# Design review: a nanobody against a Bifidobacterium helix-turn-helix regulator

The surface this nanobody covers is a patch of helices and adjoining loops on a helix-turn-helix transcriptional regulator from Bifidobacterium. A tryptophan and a leucine lie there among acidic and small polar side chains. All structures and effects described here come from computation, not from experiment.

Target sequence: MSEPAMDDLRRLVVDLDRDLAGLRDVVGVRRSVALADGDCDVSVTAIGANLLRLRDPVCTQAQLAQMMRRDGYKWSASTVWAIETGQRNLRLDEAVRVVQHLGYGVDALFELISPVKAGGES

Starting nanobody (VHH), numbered sequentially along the chain: EVQLQESGGGLVQAGGSLRLSCAASGRTSNIHTMGWFRQAPGKEREFVAEIKWSDGNTYYADSVKGRFTISRDNAKNTVYLQMNSLKPEDTAVYYCAAKVVTVTTTGYWGQGTQVTVSS

Computed backbone of the complex, before any changes:
């Protein structure tokens, strides 16, 4: 392998490593718990609507609650109802288990905290 | 907004039957699920039964399975809870509930109807 080609490969690896580190910082900063002021994308109502969207095609409220109980959580169908209607918070540890039980990857945590899309203004 | 109006509660002897009704009115086109919850004195409100509006599938708490039947009349936006083989532990205020989905999910509750099962 020629020296110039190896130098190019080394430079590419260094650049990729730096870009990845930068991306981790951006993702990590945006994942920090936001202050109660301003336009935080995380809300109890948004999480509830997103949970319904992710759960409804997969299982019932009672079935999700049963799966959470296997993990040692004190969940009932009422618990799921309360979370989905914004009456109860979904804790982070609960959220990880929920998305796993629904058959999604851990990336679905981003789906739970995504802003809900307005249907339209009248 | 959705309004829920319950009826059919009352006093009944153990082993008896009672039928609850809940009529939904207002902006009912976005109802996702309707169902029944109950709350006994000093206890948290608990799920009893639900019916999913899109497919009519029904789901029940284990404590009422085989004794209670939820059904609907789509033309009237009404759900029913047929309660058979009633037990004193079924004594509670029964609430109709609706889950309405637009851009968000909103839960609506009826006023509650008392069901008392005497031994």
């Amino acid at each position: 392998m020629s020296e110039p080609a190896m130098d190019d490969l080394r430079r590419l690896v260094v650049d990729l490593d730096r870009d990845l580190a930068g991306l981790r910082d951006v993702v990590g900063v945006r994942r920090s718990v936001a202050l109660a002021d301003g336009d935080c994308d995380v809300s109890v109502t948004a999480i509830g609507a997103n949970l319904l969207r992710l759960r409804d095609p997969v299982c019932t409220q009672a079935q999700l609650a049963q799966m959470m109980r296997r993990d040692g959580y004190k969940w009932s169908a009422s618990t799921v109802w309360a979370i989905e209607t914004g009456q109860r918070n979904l804790r982070l540890d609960e959220a990880v288990r929920v998305v796993q039980h629904l058959g999604y990857g851990v990336d679905a945590l981003f789906e739970l905290i995504s802003p809900v899309k307005a249907g339209g203004e009248s | 907004e959705v309004q829920l109006q319950e009826s059919g509660g009352g006093l009944v002897q153990a082993g008896g039957s009672l039928r609850l009704s809940c009529a939904a009115s207002g902006r009912t086109s976005n109802i996702h699920t309707m169902g029944w919850f109950r709350q006994a004195p000093g206890k948290e409100r608990e799920f009893v039964a639900e019916i999913k509006w899109s497919d009519g599938n029904t789901y029940y708490a284990d404590s009422v399975k085989g004794r209670f039947t939820i059904s609907r009349d789509n033309a009237k936006n009404t759900v029913y809870l047929q309660m058979n083989s009633l037990k004193p532990e079924d004594t509670a205020v029964y609430y109709c509930a609706a889950k309405v989905v637009t851009v968000t999910t909103t839960g609506y509750w009826g006023q509650g109807t008392q069901v008392t099962v005497s031994s």

Each candidate mutates the working design, the best binder so far, which begins as this nanobody.

## CDR3 and the edge of CDR2

The first candidate combines Tyr59→Ser, Thr106→Tyr and Gly107→His. In CDR2, Tyr59 rests against target Thr60, while the two CDR3 residues only graze target Thr85. The predicted interface is far worse than that of the working design, and no reliable bound arrangement emerges. Lost packing or added bulk could be responsible, but the three effects cannot be separated.

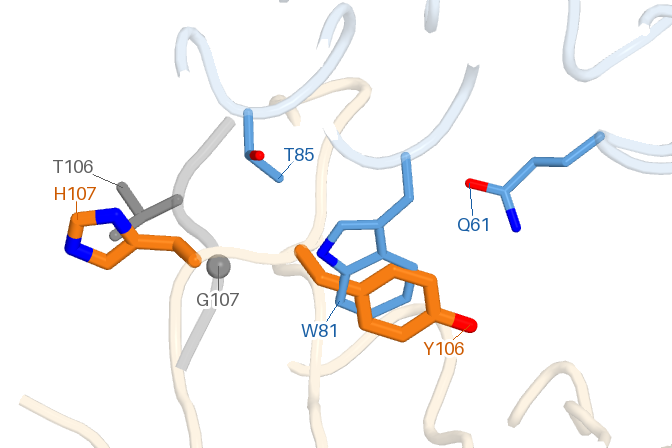
Gly107→His and Thr106→Tyr overlaid on the earlier pose near target Gln61, Trp81 and Thr85, with old side chains gray, new ones orange and target residues blue. Dashes in these pictures mark polar contacts in a single prediction; the text counts only contacts that most of the models share.

Thr104→Tyr enlarges a CDR3 residue that lies against target Thr45. It seems to leave predicted affinity intact and is not adopted. The ring also reaches target Ala46 and Val116, so wider contact alone appears insufficient.

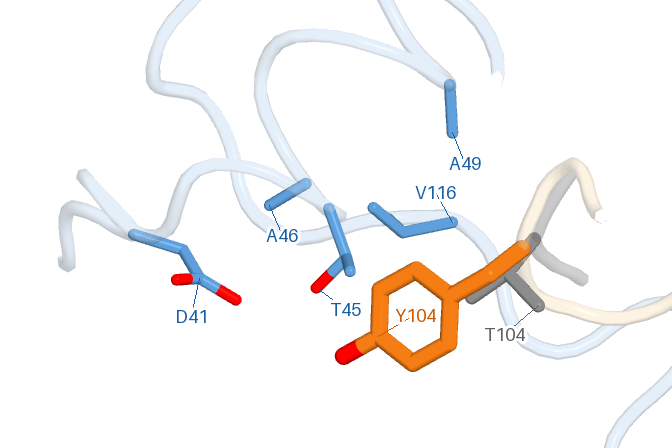
Thr104→Tyr with target Asp41, Thr45, Ala46, Ala49 and Val116.

Val101→Thr puts a hydroxyl on a CDR3 side chain that meets target Leu52. Compared with the working design, it is predicted to preserve affinity, and valine stays. Threonine only brushes the leucine, suggesting that this contact contributes little.

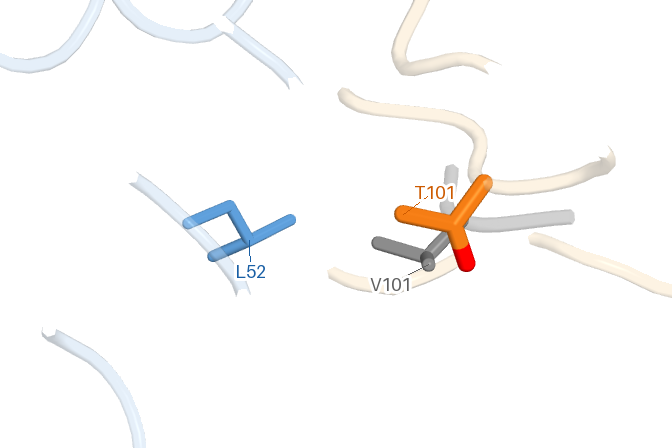
Val101→Thr beside target Leu52.

Lys99→Pro replaces a CDR3 lysine that lies along target Leu52, Trp81 and Thr85. Though close to the target's positive Arg55, it hydrogen-bonds to target Gln61 and forms a salt bridge with Glu84. The model suggests that affinity ends up far lower, with no dependable pose. Proline cannot make either polar interaction and may also distort the loop.

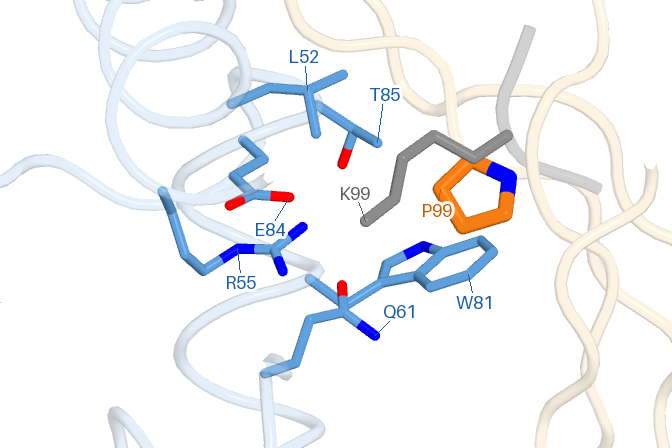
Lys99→Pro overlaid on the earlier pose among target Leu52, Arg55, Gln61, Trp81, Glu84 and Thr85.

Ala97→Glu, Val103→Met and Thr105→Asn come together in CDR3. Ala97 touches target Trp81, Val103 covers target Lys117 through Gly119, and Thr105 meets target Ala49, Leu52 and Glu84. Grafting them onto the working design is expected to loosen its grip greatly. The complex cannot be modelled with confidence. A charge pressed against the tryptophan is one possible cause, though no mutation is isolated.

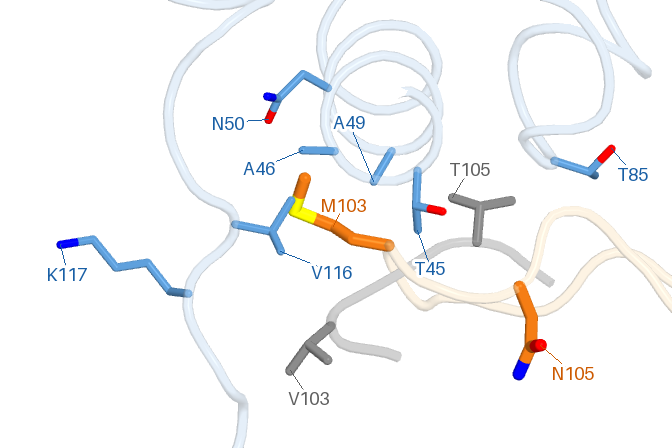
Val103→Met and Thr105→Asn overlaid on the earlier pose near target Thr45, Ala49, Thr85, Val116 and Lys117.

Val103→Pro alone changes the residue covering target Lys117, Ala118 and Gly119. The computed interface is likely better, and Pro103 joins the working design. Proline keeps the first two contacts and drops the third. Contacts do not explain the gain, which may come from stiffening CDR3 in a suitable shape.

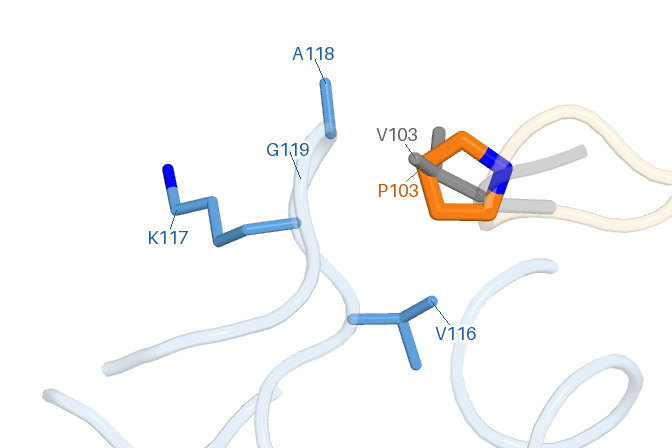
Val103→Pro against target Val116, Lys117, Ala118 and Gly119.

Gly107→Glu adds an acidic side chain where CDR3 skims target Thr85. It seems to diminish predicted affinity sharply, leaving no trustworthy pose. The position may need glycine's small size or backbone freedom, which would also fit the candidate containing His107.

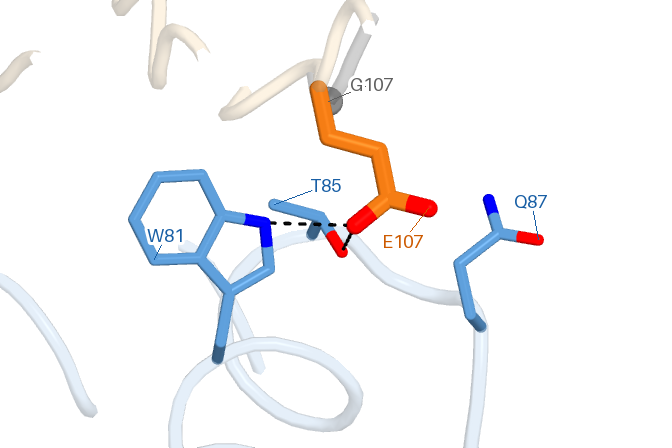
Gly107→Glu near target Trp81, Thr85 and Gln87.

## CDR1 and CDR2 at target Asp56 and Gln61

Glu50→Leu replaces a CDR2 carboxylate that hydrogen-bonds to target Gln61. It is predicted to reduce affinity severely, and the binder's placement becomes uncertain. Leucine cannot accept a hydrogen bond, so it probably leaves the glutamine short of a partner.

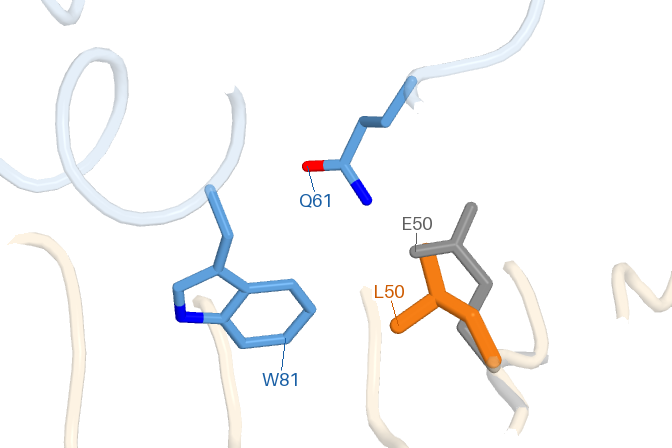
Glu50→Leu overlaid on the earlier pose beside target Gln61 and Trp81.

His32→Tyr alters a CDR1 residue that touches target Leu52 and hydrogen-bonds to target Asp56. The model puts affinity much higher than before, and Tyr32 is carried forward. Tyrosine keeps both interactions and also packs against Asp56.

Elsewhere, binder Glu50 gains a hydrogen bond to target Trp81, binder Trp109 gains one to target Gln87, and binder Thr104 regains contact with target Thr45. Binder Lys99 and Thr105 lose their packing against target Leu52. The larger ring may therefore help by reseating the interface as well as by fitting better locally.

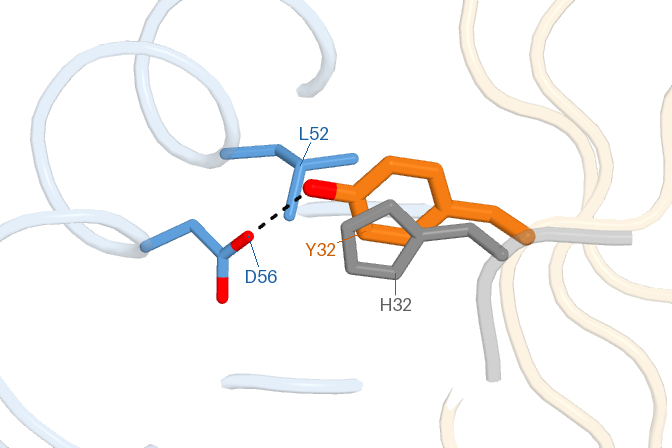
His32→Tyr with target Leu52 and Asp56.

## Around target Trp81 and Thr85

Thr106→Ala trims a CDR3 residue in glancing contact with target Thr85. Adding it leaves the modelled grip essentially unchanged, so threonine remains. Alanine still grazes Thr85. Binder Thr104 picks up target Ala46, while binder Thr105 trades packing against target Thr85 for hydrogen bonds to the target backbone at Thr45 and Glu84, apparently without net benefit.

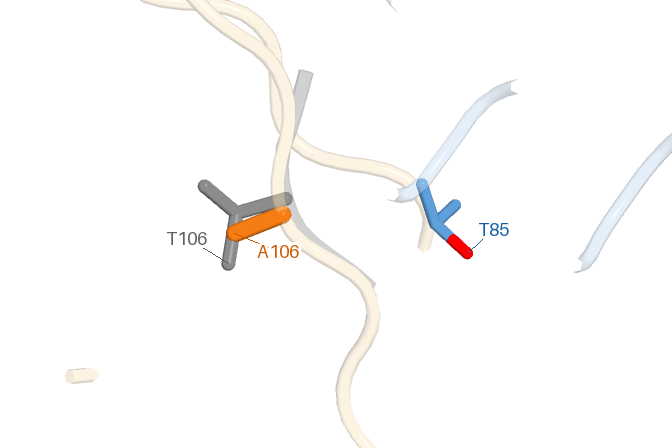
Thr106→Ala beside target Thr85.

Thr106→Asn places an amide at the same marginal contact. The predicted interface is about equal to that of the working design, which again stays as it is. Asparagine lightly touches target Thr45 and Thr85, and binder Thr104 again reaches target Ala46. Position 106 seems too peripheral to distinguish among these small side chains.

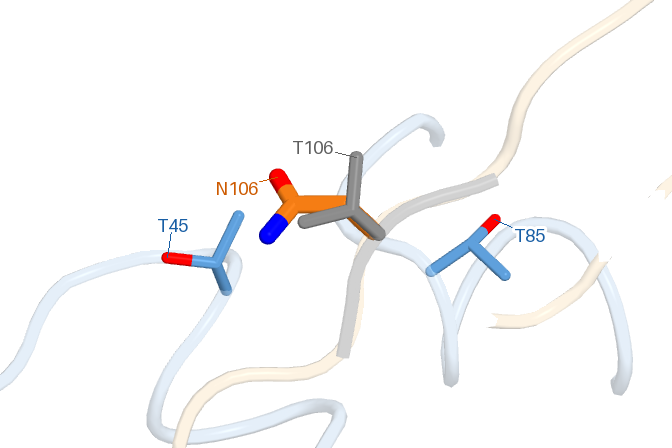
Thr106→Asn near target Thr45 and Thr85.

Glu50→Met removes the CDR2 carboxylate that now hydrogen-bonds to both target Gln61 and Trp81. It appears to diminish computed affinity greatly, and no convincing complex results. Flexible methionine fares poorly just as branched leucine does, which points to a need for the polar head group.

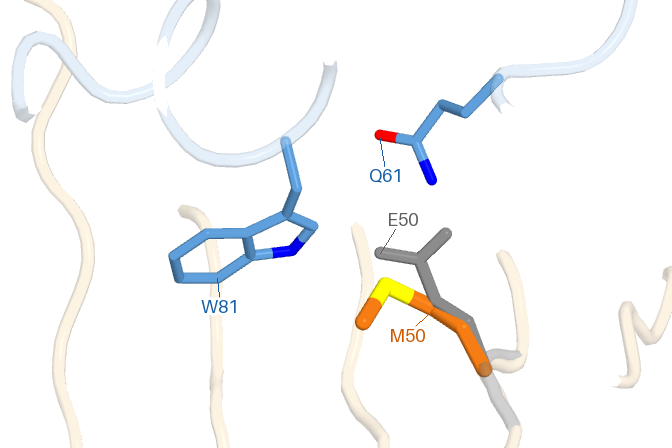
Glu50→Met overlaid on the earlier pose beside target Gln61 and Trp81.

## The target face from Asp41 to Asp56

Asn57→Arg, Thr104→Tyr and Thr105→Ser form the next candidate. Asn57 in CDR2 has no consistent target contact, Thr104 meets target Thr45, and Thr105 lies against target Ala49, Glu84 and Thr85. The combination is predicted to enhance affinity, and all three enter the working design.

Arg57 likewise finds no steady partner. Tyr104 hydrogen-bonds to target Asp41 and covers target Thr45, Ala46 and Val116. Ser105 keeps the contact with target Ala49, makes a backbone-to-backbone hydrogen bond with target Thr45, and bonds to the backbone of target Glu84. Since Tyr104 alone is neutral in the starting design, the smaller serine may let the loop settle closer, but Arg57 or the mutations already adopted could also matter.

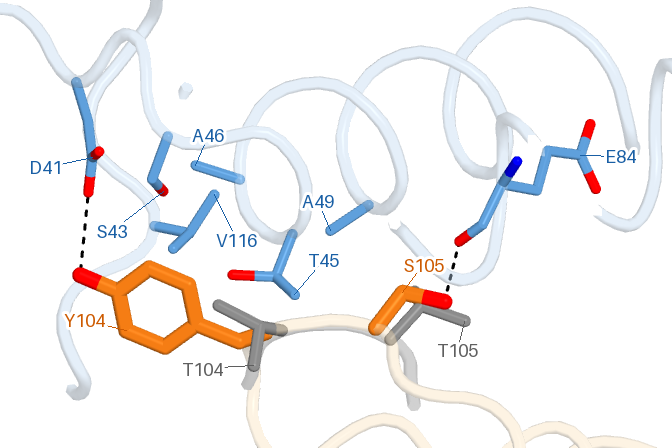
Thr105→Ser and Thr104→Tyr among target Asp41, Ser43, Thr45, Ala46, Ala49, Glu84 and Val116.

Lys99→Glu, Ser105→Thr and Tyr108→Asp all fall in CDR3. Lys99 pairs with target Glu84 and Gln61, Ser105 bonds to the target backbone, and Tyr108 brushes target Trp81. The model suggests far lower affinity and cannot place the binder reliably. Reversing the charge beside Glu84 is a plausible cause, consistent with Lys99→Pro, although the other mutations may contribute.

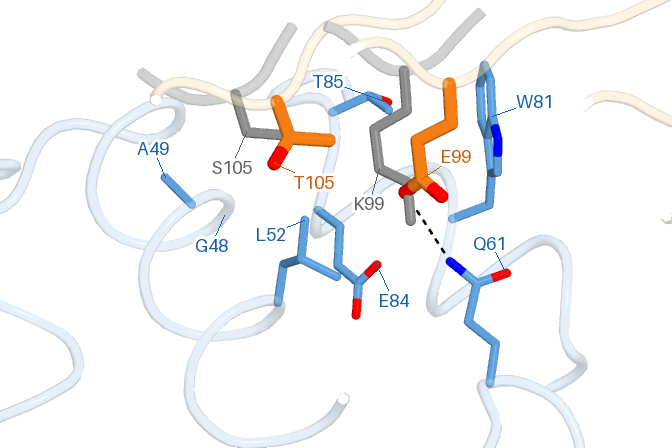
Lys99→Glu and Ser105→Thr overlaid on the earlier pose near target Ala49, Leu52, Gln61, Trp81, Glu84 and Thr85.

Tyr32→Gln exchanges the CDR1 ring that rests on target Leu52 and Asp56 and hydrogen-bonds to the latter. Grafting it in is expected to loosen the grip drastically, and the pose is unresolved. Glutamine can still donate a hydrogen bond, so the ring shared by histidine and tyrosine probably matters.

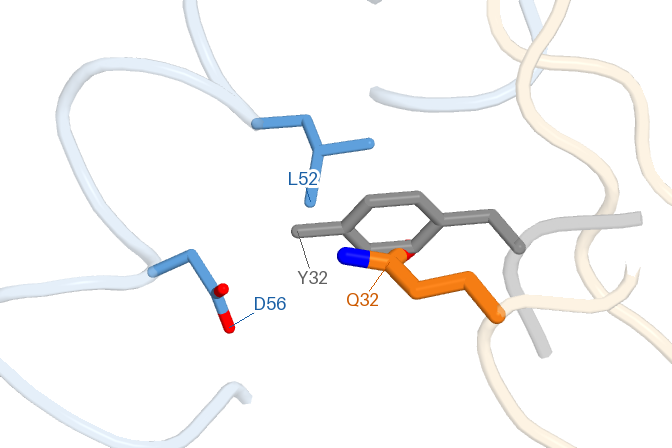
Tyr32→Gln overlaid on the earlier pose beside target Leu52 and Asp56.

Tyr104→Asp replaces the CDR3 ring that bonds to target Asp41 and spans target Thr45, Ala46 and Val116. The computed interface is far worse, and tyrosine stays. Aspartate touches and hydrogen-bonds to Thr45, but loses the other packing and brings its negative charge close to Asp41. Because the small, neutral threonine is tolerated here, repulsion is likely an important part of the loss.

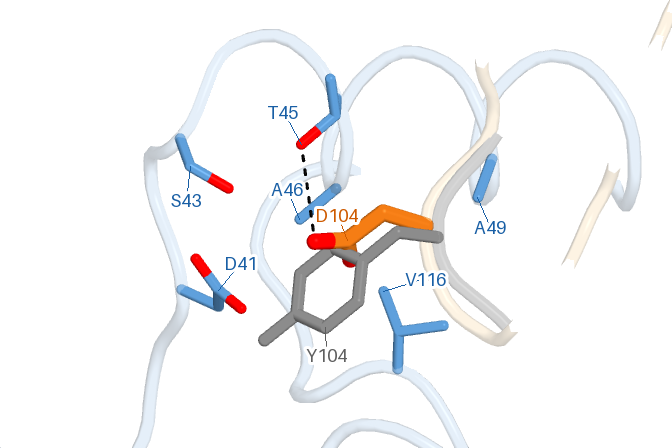
Tyr104→Asp with target Asp41, Ser43, Thr45, Ala46, Ala49 and Val116.

## The whole interface

The best design carries His32→Tyr, Asn57→Arg, Val103→Pro, Thr104→Tyr and Thr105→Ser. It is predicted to be far better than the starting nanobody, and its interface is modelled with confidence.

Final sequence: EVQLQESGGGLVQAGGSLRLSCAASGRTSNIYTMGWFRQAPGKEREFVAEIKWSDGRTYYADSVKGRFTISRDNAKNTVYLQMNSLKPEDTAVYYCAAKVVTPYSTGYWGQGTQVTVSS

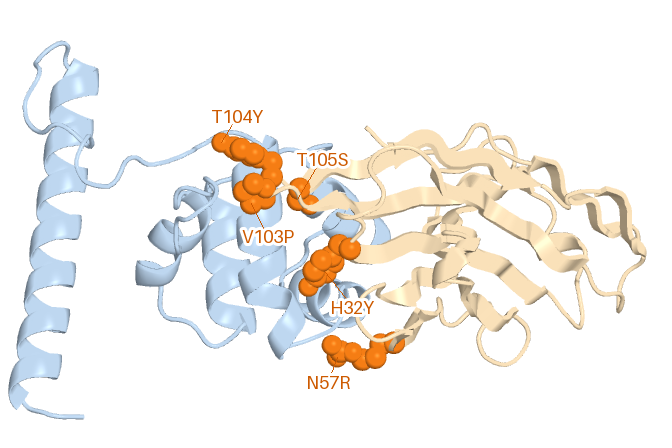
The final complex, with the target pale blue, the binder pale orange and side chains that differ from the start as orange spheres.

The predictions favor a polar center, with binder Glu50 accepting hydrogen bonds from target Gln61 and Trp81, and binder Lys99 reaching target Gln61 and Glu84. Binder Phe37, Ala97 and Trp109 pack around target Trp81, and binder Lys52 pairs with target Asp56, though none of these four is tested alone. Against target Leu52 and Asp56, the preferred residue at binder position 32 is a hydrogen-bonding aromatic, with tyrosine well ahead of histidine.

Along CDR3, the predictions favor proline at 103, glycine at 107, and tyrosine at 104 with serine at 105, a pair whose gain is seen only alongside Arg57. Positions 101 and 106 tolerate the modest changes tried. The changes to avoid in the binder are hydrophobic replacements for Glu50, loss of Lys99, loss of the ring at 32, and acidic side chains at 104 or 107.